The target is the bacterial molybdopterin synthase catalytic subunit: MTPFTLSQAPLTPETHRTVLQDASAGAYACFEGWVRDHNEGRAVIRLEYEAFEALANLEGARIVQEAITRYGVRAACVHRVGSLEIGDLAVWVGVSAPHRGPAFDACRYIIDEVKHRVPIWKKEHYLDGDSGWVNCEHCAAHARHAHSPG

The starting antibody Fv, numbered sequentially along each chain, is: VH: EVQLVESGGGVVQPGRSLRLSCAASGFTLKDDTMHWVRQAPGKGPEWVAVIGLYPDAKHSADSVKGRFTISRDNSFNTLYLQMNSLGPEDTAVYYCARDKLPPLPGEEEESDDFWGQGTLVTVSS VL: QSVLTQPPSVSGAPGQRVTISCTGSSSNIGWGLWVHWYQQLPGRAPKLLIFDGNLRASGVPDRFSGSKSGTSASLAITGLQTEDEAYYYCQSLGENFRGLVFGGGTKVTVL

Co-folded model of the target and the binder:
């Protein structure tokens, strides 16, 4: 496993977290992002995720490595791409650390920065018809082309 | 403007101690991961120690483990390297450095990564 | 204690291309950690040249390029100029994701 991975296969947190095992770690913290059945009051029936793969891998790897040195932790992140159903796991962030404080802080840092910096787009399919793309936050400064709903 | 100024180097006999200082300006040390890196004459850089945001987020290279301690004093915005039991193999220029990467293309960032100019430590009889 | 392996020297005439290799392990370059390259002029501190394996730092000419594959990284200098004569170091995260590891350095000589 690498620091940041885009996966077309369903995520397997139990397997992913094995790279974080460390005899000196007293804490493990994780974040799992799930596909919900609604967004902004509309019923969502499925999602598609698309990424600018080269830049997403670079930004994602930078974010995880920043967290490792900033908080003194081991960490990794896997983001699903392709078609997802309601309840599917869209993203997993895992962190192991000597103590819980650094674990929580690094986990929060990684997911927040991934959502702000990594060029991954979400297309929501609504019960009443096809839909538009929902942008990642702050992706406009990259070579990412607007596939956005606007 | 960001500046890092190392001091405290000098000539010292084997077995003695020195404390190096790195005065930071233009940014707040407590918010950044900081490193000490050394370079022996005619050799490449060697990482010495890192201090992150938490007190126990610090580590040292195996070559100096147990002898050197990285720390910082946020009141004076200063990074330290306490060097004990010095030997000839510790002779080097010592740099402090910020652990910050430049922005990716298309991103805007005001801060730059840089190393200080270094302070020379010479261990000889 | 781990060191990234670089050739001790390379040389080329003005206008030529030179390439510097940096060989690591599965626990650093091979795991997908970033690789940075530094240029060091005599009497100066090392200066960041290439980061994240292939991205140029601000002000670095496009004749400098980086790549990585497997457990190795490479720096290429095309259109070699006399001011490129310097030492070049690669750098990655150290083992156990703690600290940094540098290469031993490559002296580039312009003939």

All structures and binding effects described here are computed predictions, not measurements.

What happens with H:T33D? In CDR-H1, H:T33 rests against target T69 and hydrogen-bonds to its backbone. (H: and L: mark the binder's heavy and light chains; target residues have no prefix.)

The mutant ranks far worse than the starting design and cannot be placed reliably on the target. Aspartate lacks threonine's hydroxyl and methyl groups, and its charge is probably costly to bury here.

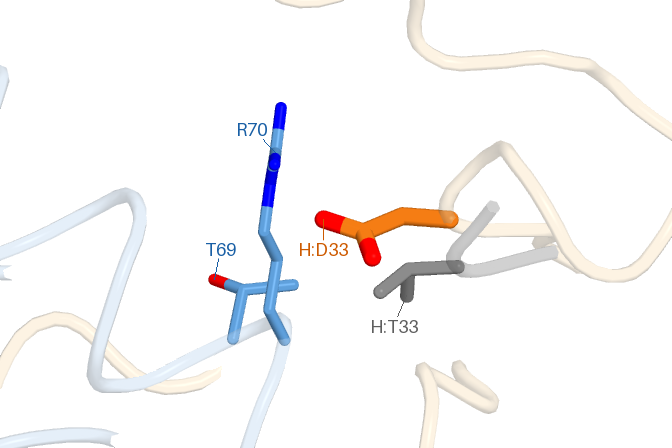
H:T33D beside T69 and R70, with the old side chain gray, the new one orange and target residues blue. Throughout, dashed lines are the polar contacts of just the one model drawn; some don't hold up in repeat predictions, and the text doesn't count them.

Is there room for H:G52M? This CDR-H2 glycine only grazes T69 and R70.

The ranking hardly moves, so the starting design stays. Methionine reaches G72 and L:W31 meets I68, but H:T33 loses its packing against T69, H:D99 its hydrogen bond to T69, and H:L104 its contact with E59. Gains and losses may cancel.

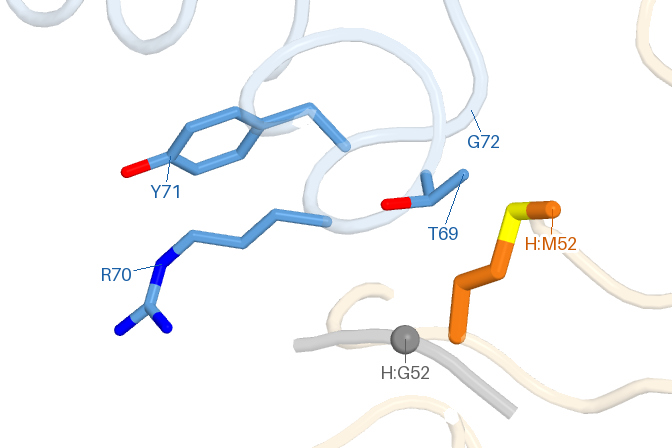
H:G52M with target T69, R70, Y71 and G72.

How does H:L101N/H:E107D fare in CDR-H3? H:L101 lies against R62, while H:E107 touches and hydrogen-bonds to H142 but sits near the like charge of E59.

The pair is predicted to impair binding and is dropped. No dependable pose emerges. Asparagine may cover the arginine's hydrocarbon stem poorly, or aspartate may fall short of H142, but the effects cannot be separated.

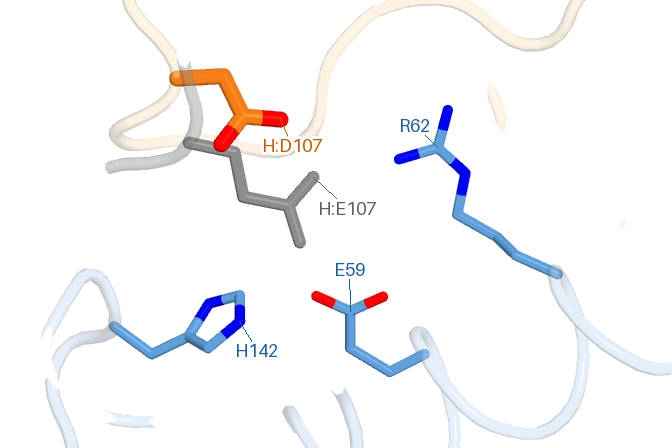
H:E107D laid onto the earlier pose, with target E59, R62 and H142.

What does L:W31V do? This CDR-L1 tryptophan contacts P3 and hydrogen-bonds to the backbone of M1.

Predicted binding is about unchanged, and valine is not adopted. It finds no lasting contact, but the binder shifts and L:F97 meets M1, P3 and Q65, which may compensate for the missing ring.

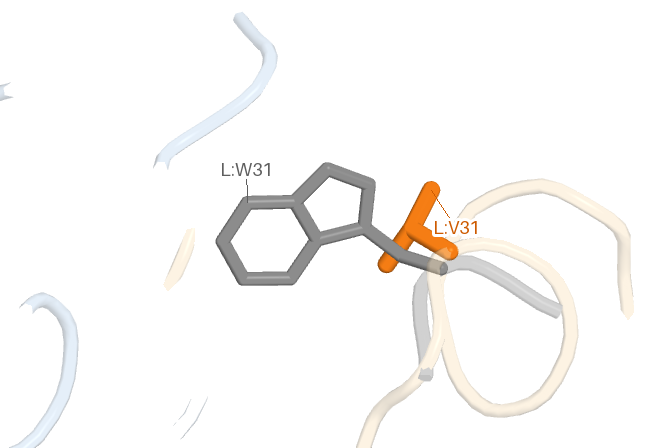
L:W31V, with the old binder laid onto the new pose.

What follows from L:D52L? The CDR-L2 aspartate touches L58 and forms a salt bridge with R62.

This mutant ranks worse and is set aside. Its placement is uncertain, but a likely cost is the salt bridge: leucine might suit L58, yet cannot balance the charge of R62.

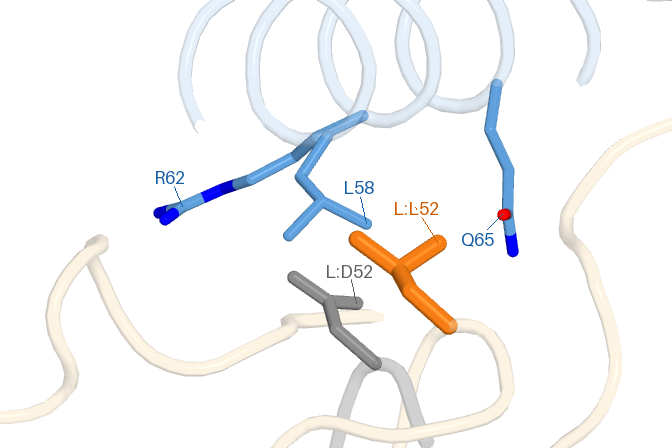
L:D52L with target L58, R62 and Q65.

How does H:E107A compare? The glutamate it replaces hydrogen-bonds to H142 while lying close to negatively charged E59.

It ranks about level with the starting design, which is retained. Alanine holds no steady contact. In a shifted pose, L:F97 gains P3 and Q65, while heavy-chain contacts with T69 and R62 are lost. Relief of charge repulsion may offset the lost hydrogen bonding.

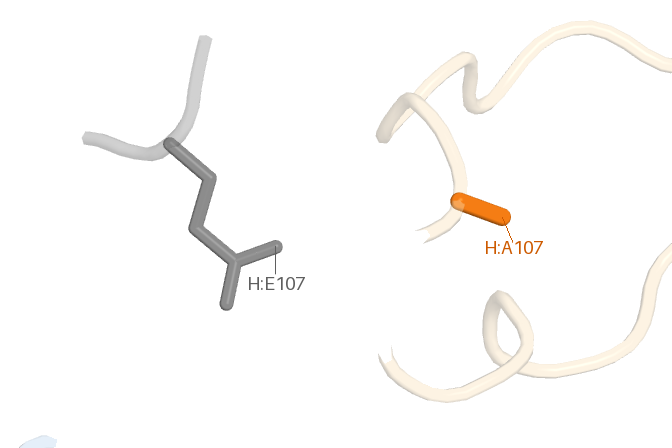
H:E107A, with the old binder laid onto the new pose.

What is the effect of L:G32R? This CDR-L1 glycine lies just within reach of P3 and Q65.

Arginine is predicted to impair binding severely, so glycine stays. With no trustworthy pose, the cause is open. A long, charged side chain may not fit, or the loop may need glycine's backbone freedom.

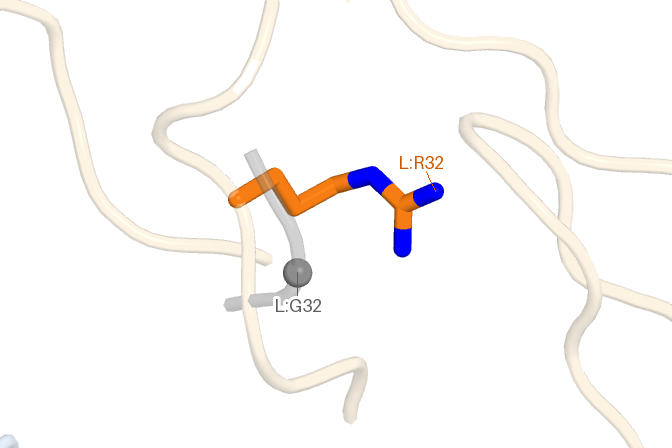
L:G32R laid onto the earlier pose.

Where does H:P102D/H:P103W rank? In CDR-H3, the backbone of H:P102 hydrogen-bonds to R62, which H:P103 only brushes.

It ranks far worse, yields no reliable pose and is discarded. The prolines plausibly hold the backbone in position for R62, although the added charge or bulk could also be responsible.

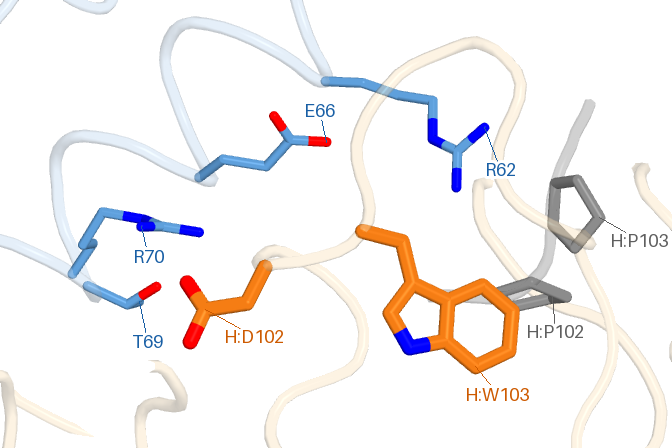
H:P102D/H:P103W laid onto the earlier pose, with target R62, E66, T69 and R70.

What comes of exchanging aromatic rings in L:W34F/L:F97W? Framework residue L:W34 leans on Q65, and L:F97 in CDR-L3 skims I68 and R74.

The mutant ranks better and becomes the best design so far. L:F34 fits against A61, R62 and Q65, and its backbone hydrogen-bonds to Q65. L:W97 settles onto I68 and R74. The smaller ring may sit better against the helix while the larger fills a gap, but neither can be credited alone.

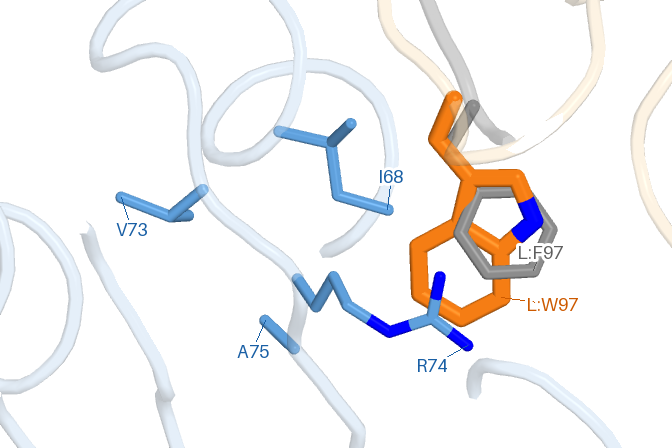
L:F97W with target I68, V73, R74 and A75.

On this new background, what does L:W31Y do? The tryptophan now touches M1, T2, P3 and V19, and hydrogen-bonds to the backbone of M1.

Tyrosine is predicted to improve binding and is carried forward. It covers the same residues but hydrogen-bonds to the backbone of A75. H:T33 gains a bond to the backbone of R70, while L:F34 loses A61 and R62. The likely advantage is a ring that preserves the packing and brings a well-placed hydroxyl, neither of which valine offers.

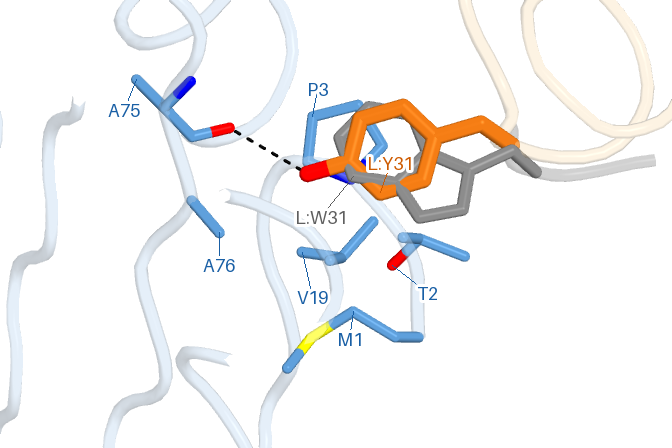
L:W31Y with target M1, T2, P3, V19, A75 and A76.

How do two glutamines, L:D52Q/L:W97Q, perform? L:D52 pairs with the charge of R62, and L:W97 covers I68 and R74.

They rank far worse than the best design so far and are not kept. No pose is convincing. Glutamine supplies neither a negative charge nor a broad ring, so both losses may matter, the first in keeping with L:D52L.

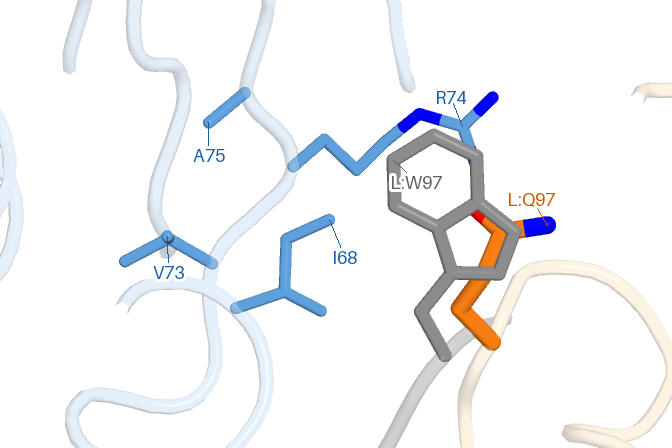
L:W97Q laid onto the earlier pose, with target I68, V73, R74 and A75.

What about H:L104I/L:F34Y? H:L104 in CDR-H3 lies across L58 and R62, while L:F34 meets Q65 through packing and a backbone hydrogen bond.

The pair is predicted to impair binding greatly and is rejected. The binder takes a different pose, with isoleucine against R117 and tyrosine lacking a stable partner. Altered branching or an extra hydroxyl may spoil a close fit along the helix, though which matters is unresolved.

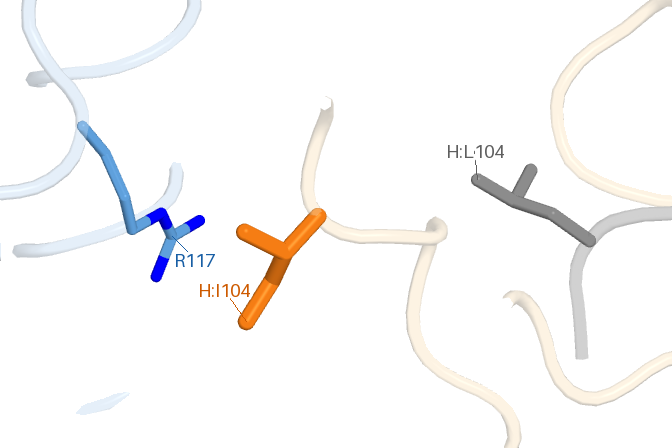
H:L104I with target R117, the old binder laid onto the new pose.

What results from H:L104E/L:Y31M? The leucine contacts L58 and R62; the tyrosine covers M1, T2, P3 and V19 and bonds to the backbone of A75.

This mutant ranks worse, so both residues stay. The pose shifts, with glutamate against R144 and methionine touching only T2. CDR-H2 gains contacts with R70 and Y71, but H:T33 loses its hydrogen bonds. Giving up either the leucine's packing or the ring's could explain the decline.

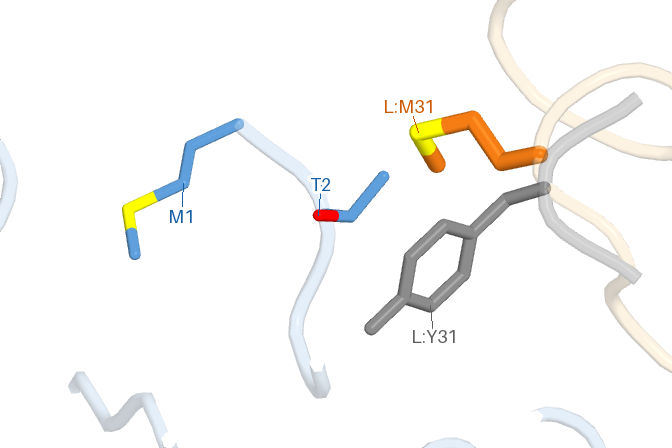
L:Y31M with target M1 and T2, the old binder laid onto the new pose.

Does H:L101S change anything? The leucine rests against R62.

Serine is predicted to impair binding and is not taken up. It still touches R62, and CDR-H2 gains contacts with R70 and D105, but the salt bridge from L:D52 to R62 disappears. Leucine may help hold the arginine in place, which would also fit the earlier mutant containing H:L101N.

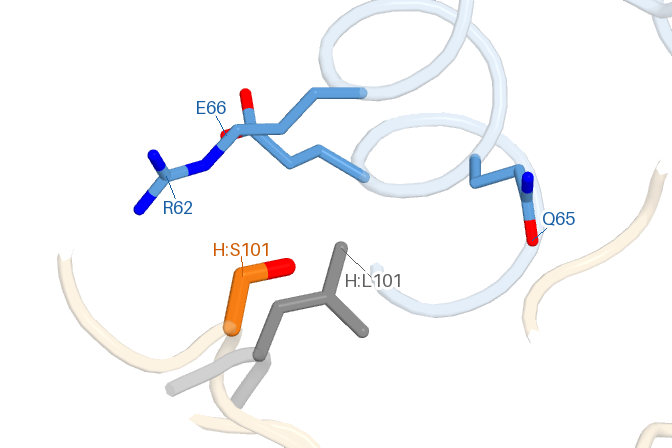
H:L101S with target R62, Q65 and E66.

How is H:T33Y received? At this stage the threonine hydrogen-bonds to the backbones of T69 and R70.

The mutant ranks far worse, and threonine remains. Tyrosine touches both residues without those bonds. The pose shifts, bringing H:D56 to target H99 but parting H:L101 from R62 and L:L93 from T69. Together with H:T33D, this suggests a site suited to a small, neutral hydrogen-bond donor.

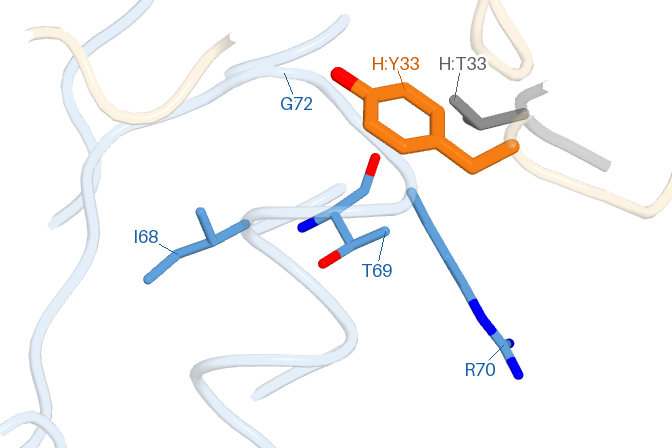
H:T33Y with target I68, T69, R70 and G72.

What does adding a hydroxyl through L:F51Y do? This CDR-L2 phenylalanine makes only glancing contact with R62.

It ranks better and becomes the best design so far. Tyrosine itself has no persistent target contact. Elsewhere, H:T33 packs against T69, H:D99 hydrogen-bonds to T69, H:Y54 meets Y71, and H:E107 no longer sits close to E59. The effect may be indirect; the contacts do not show how the hydroxyl produces it.

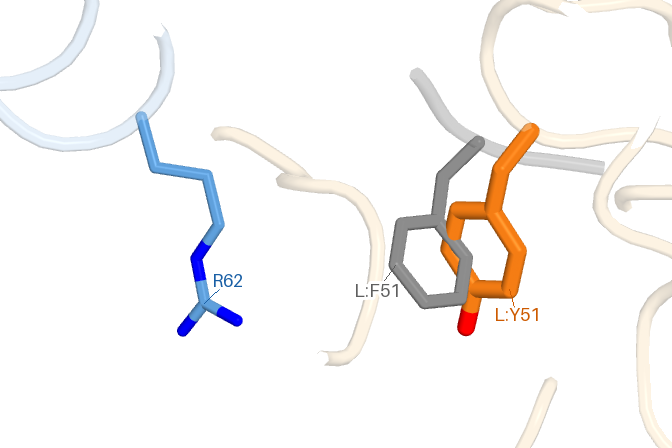
L:F51Y with target R62.

Does H:E110Y matter? This CDR-H3 glutamate has no regular partner on the target.

The substitution is predicted to impair binding sharply and is left out. Tyrosine finds no partner either, yet the pose shifts. H:D99 loses its bond to T69, H:P102 its bond to R62 and H:L104 its contact with L58, despite new packing by H:P102 and L:W97. The glutamate may support the loop's shape, though the contacts cannot establish that.

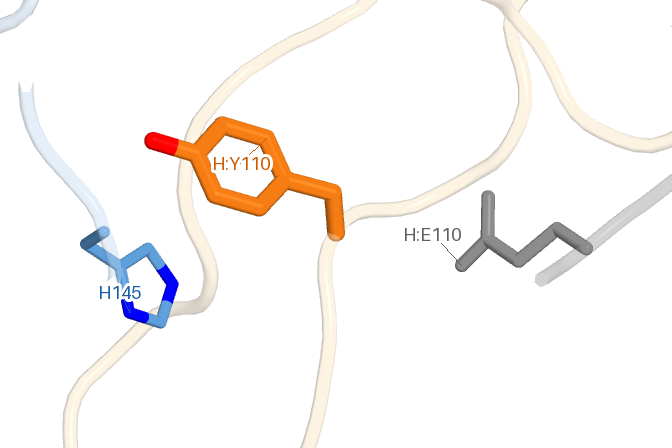
H:E110Y with target H145, the old binder laid onto the new pose.

The overall best design carries L:W31Y/L:W34F/L:F51Y/L:F97W and ranks far better than the start: VH: EVQLVESGGGVVQPGRSLRLSCAASGFTLKDDTMHWVRQAPGKGPEWVAVIGLYPDAKHSADSVKGRFTISRDNSFNTLYLQMNSLGPEDTAVYYCARDKLPPLPGEEEESDDFWGQGTLVTVSS VL: QSVLTQPPSVSGAPGQRVTISCTGSSSNIGYGLFVHWYQQLPGRAPKLLIYDGNLRASGVPDRFSGSKSGTSASLAITGLQTEDEAYYYCQSLGENWRGLVFGGGTKVTVL

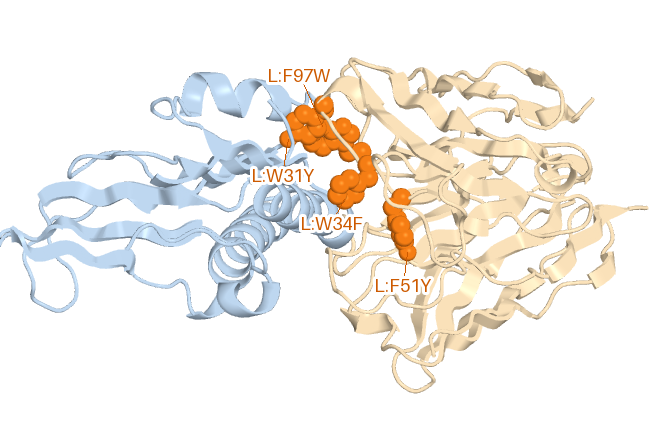
The final complex, with the target pale blue, the binder pale orange and the substituted side chains as orange spheres.

The predictions favor a binder that grips the target helix from L58 to Y71. Around R62, they prefer leucines at H:101 and H:104, the H:P102/H:P103 pair, and aspartate at L:52, although in the final model H:E107 supplies the salt bridge. Near T69 they favor a small, neutral threonine at H:33, accompanied by a hydrogen bond from H:D99. H:L53 and H:Y54 extend the interface over R70, Y71, P102 and D105, but are untested by substitution.

On the light chain, the predictions favor aromatic rings matched to their sites: tyrosine at L:31 between the target's N-terminus and A75, phenylalanine at L:34 against Q65 together with tryptophan at L:97 over I68 and R74, and tyrosine at L:51 just outside the contact surface. They disfavor aspartate or a bulky ring at H:33, arginine at L:32, small polar residues at H:101 and loss of the charge at L:52. They also advise care throughout CDR-H3, where even replacing a residue with no steady target contact can greatly impair predicted binding.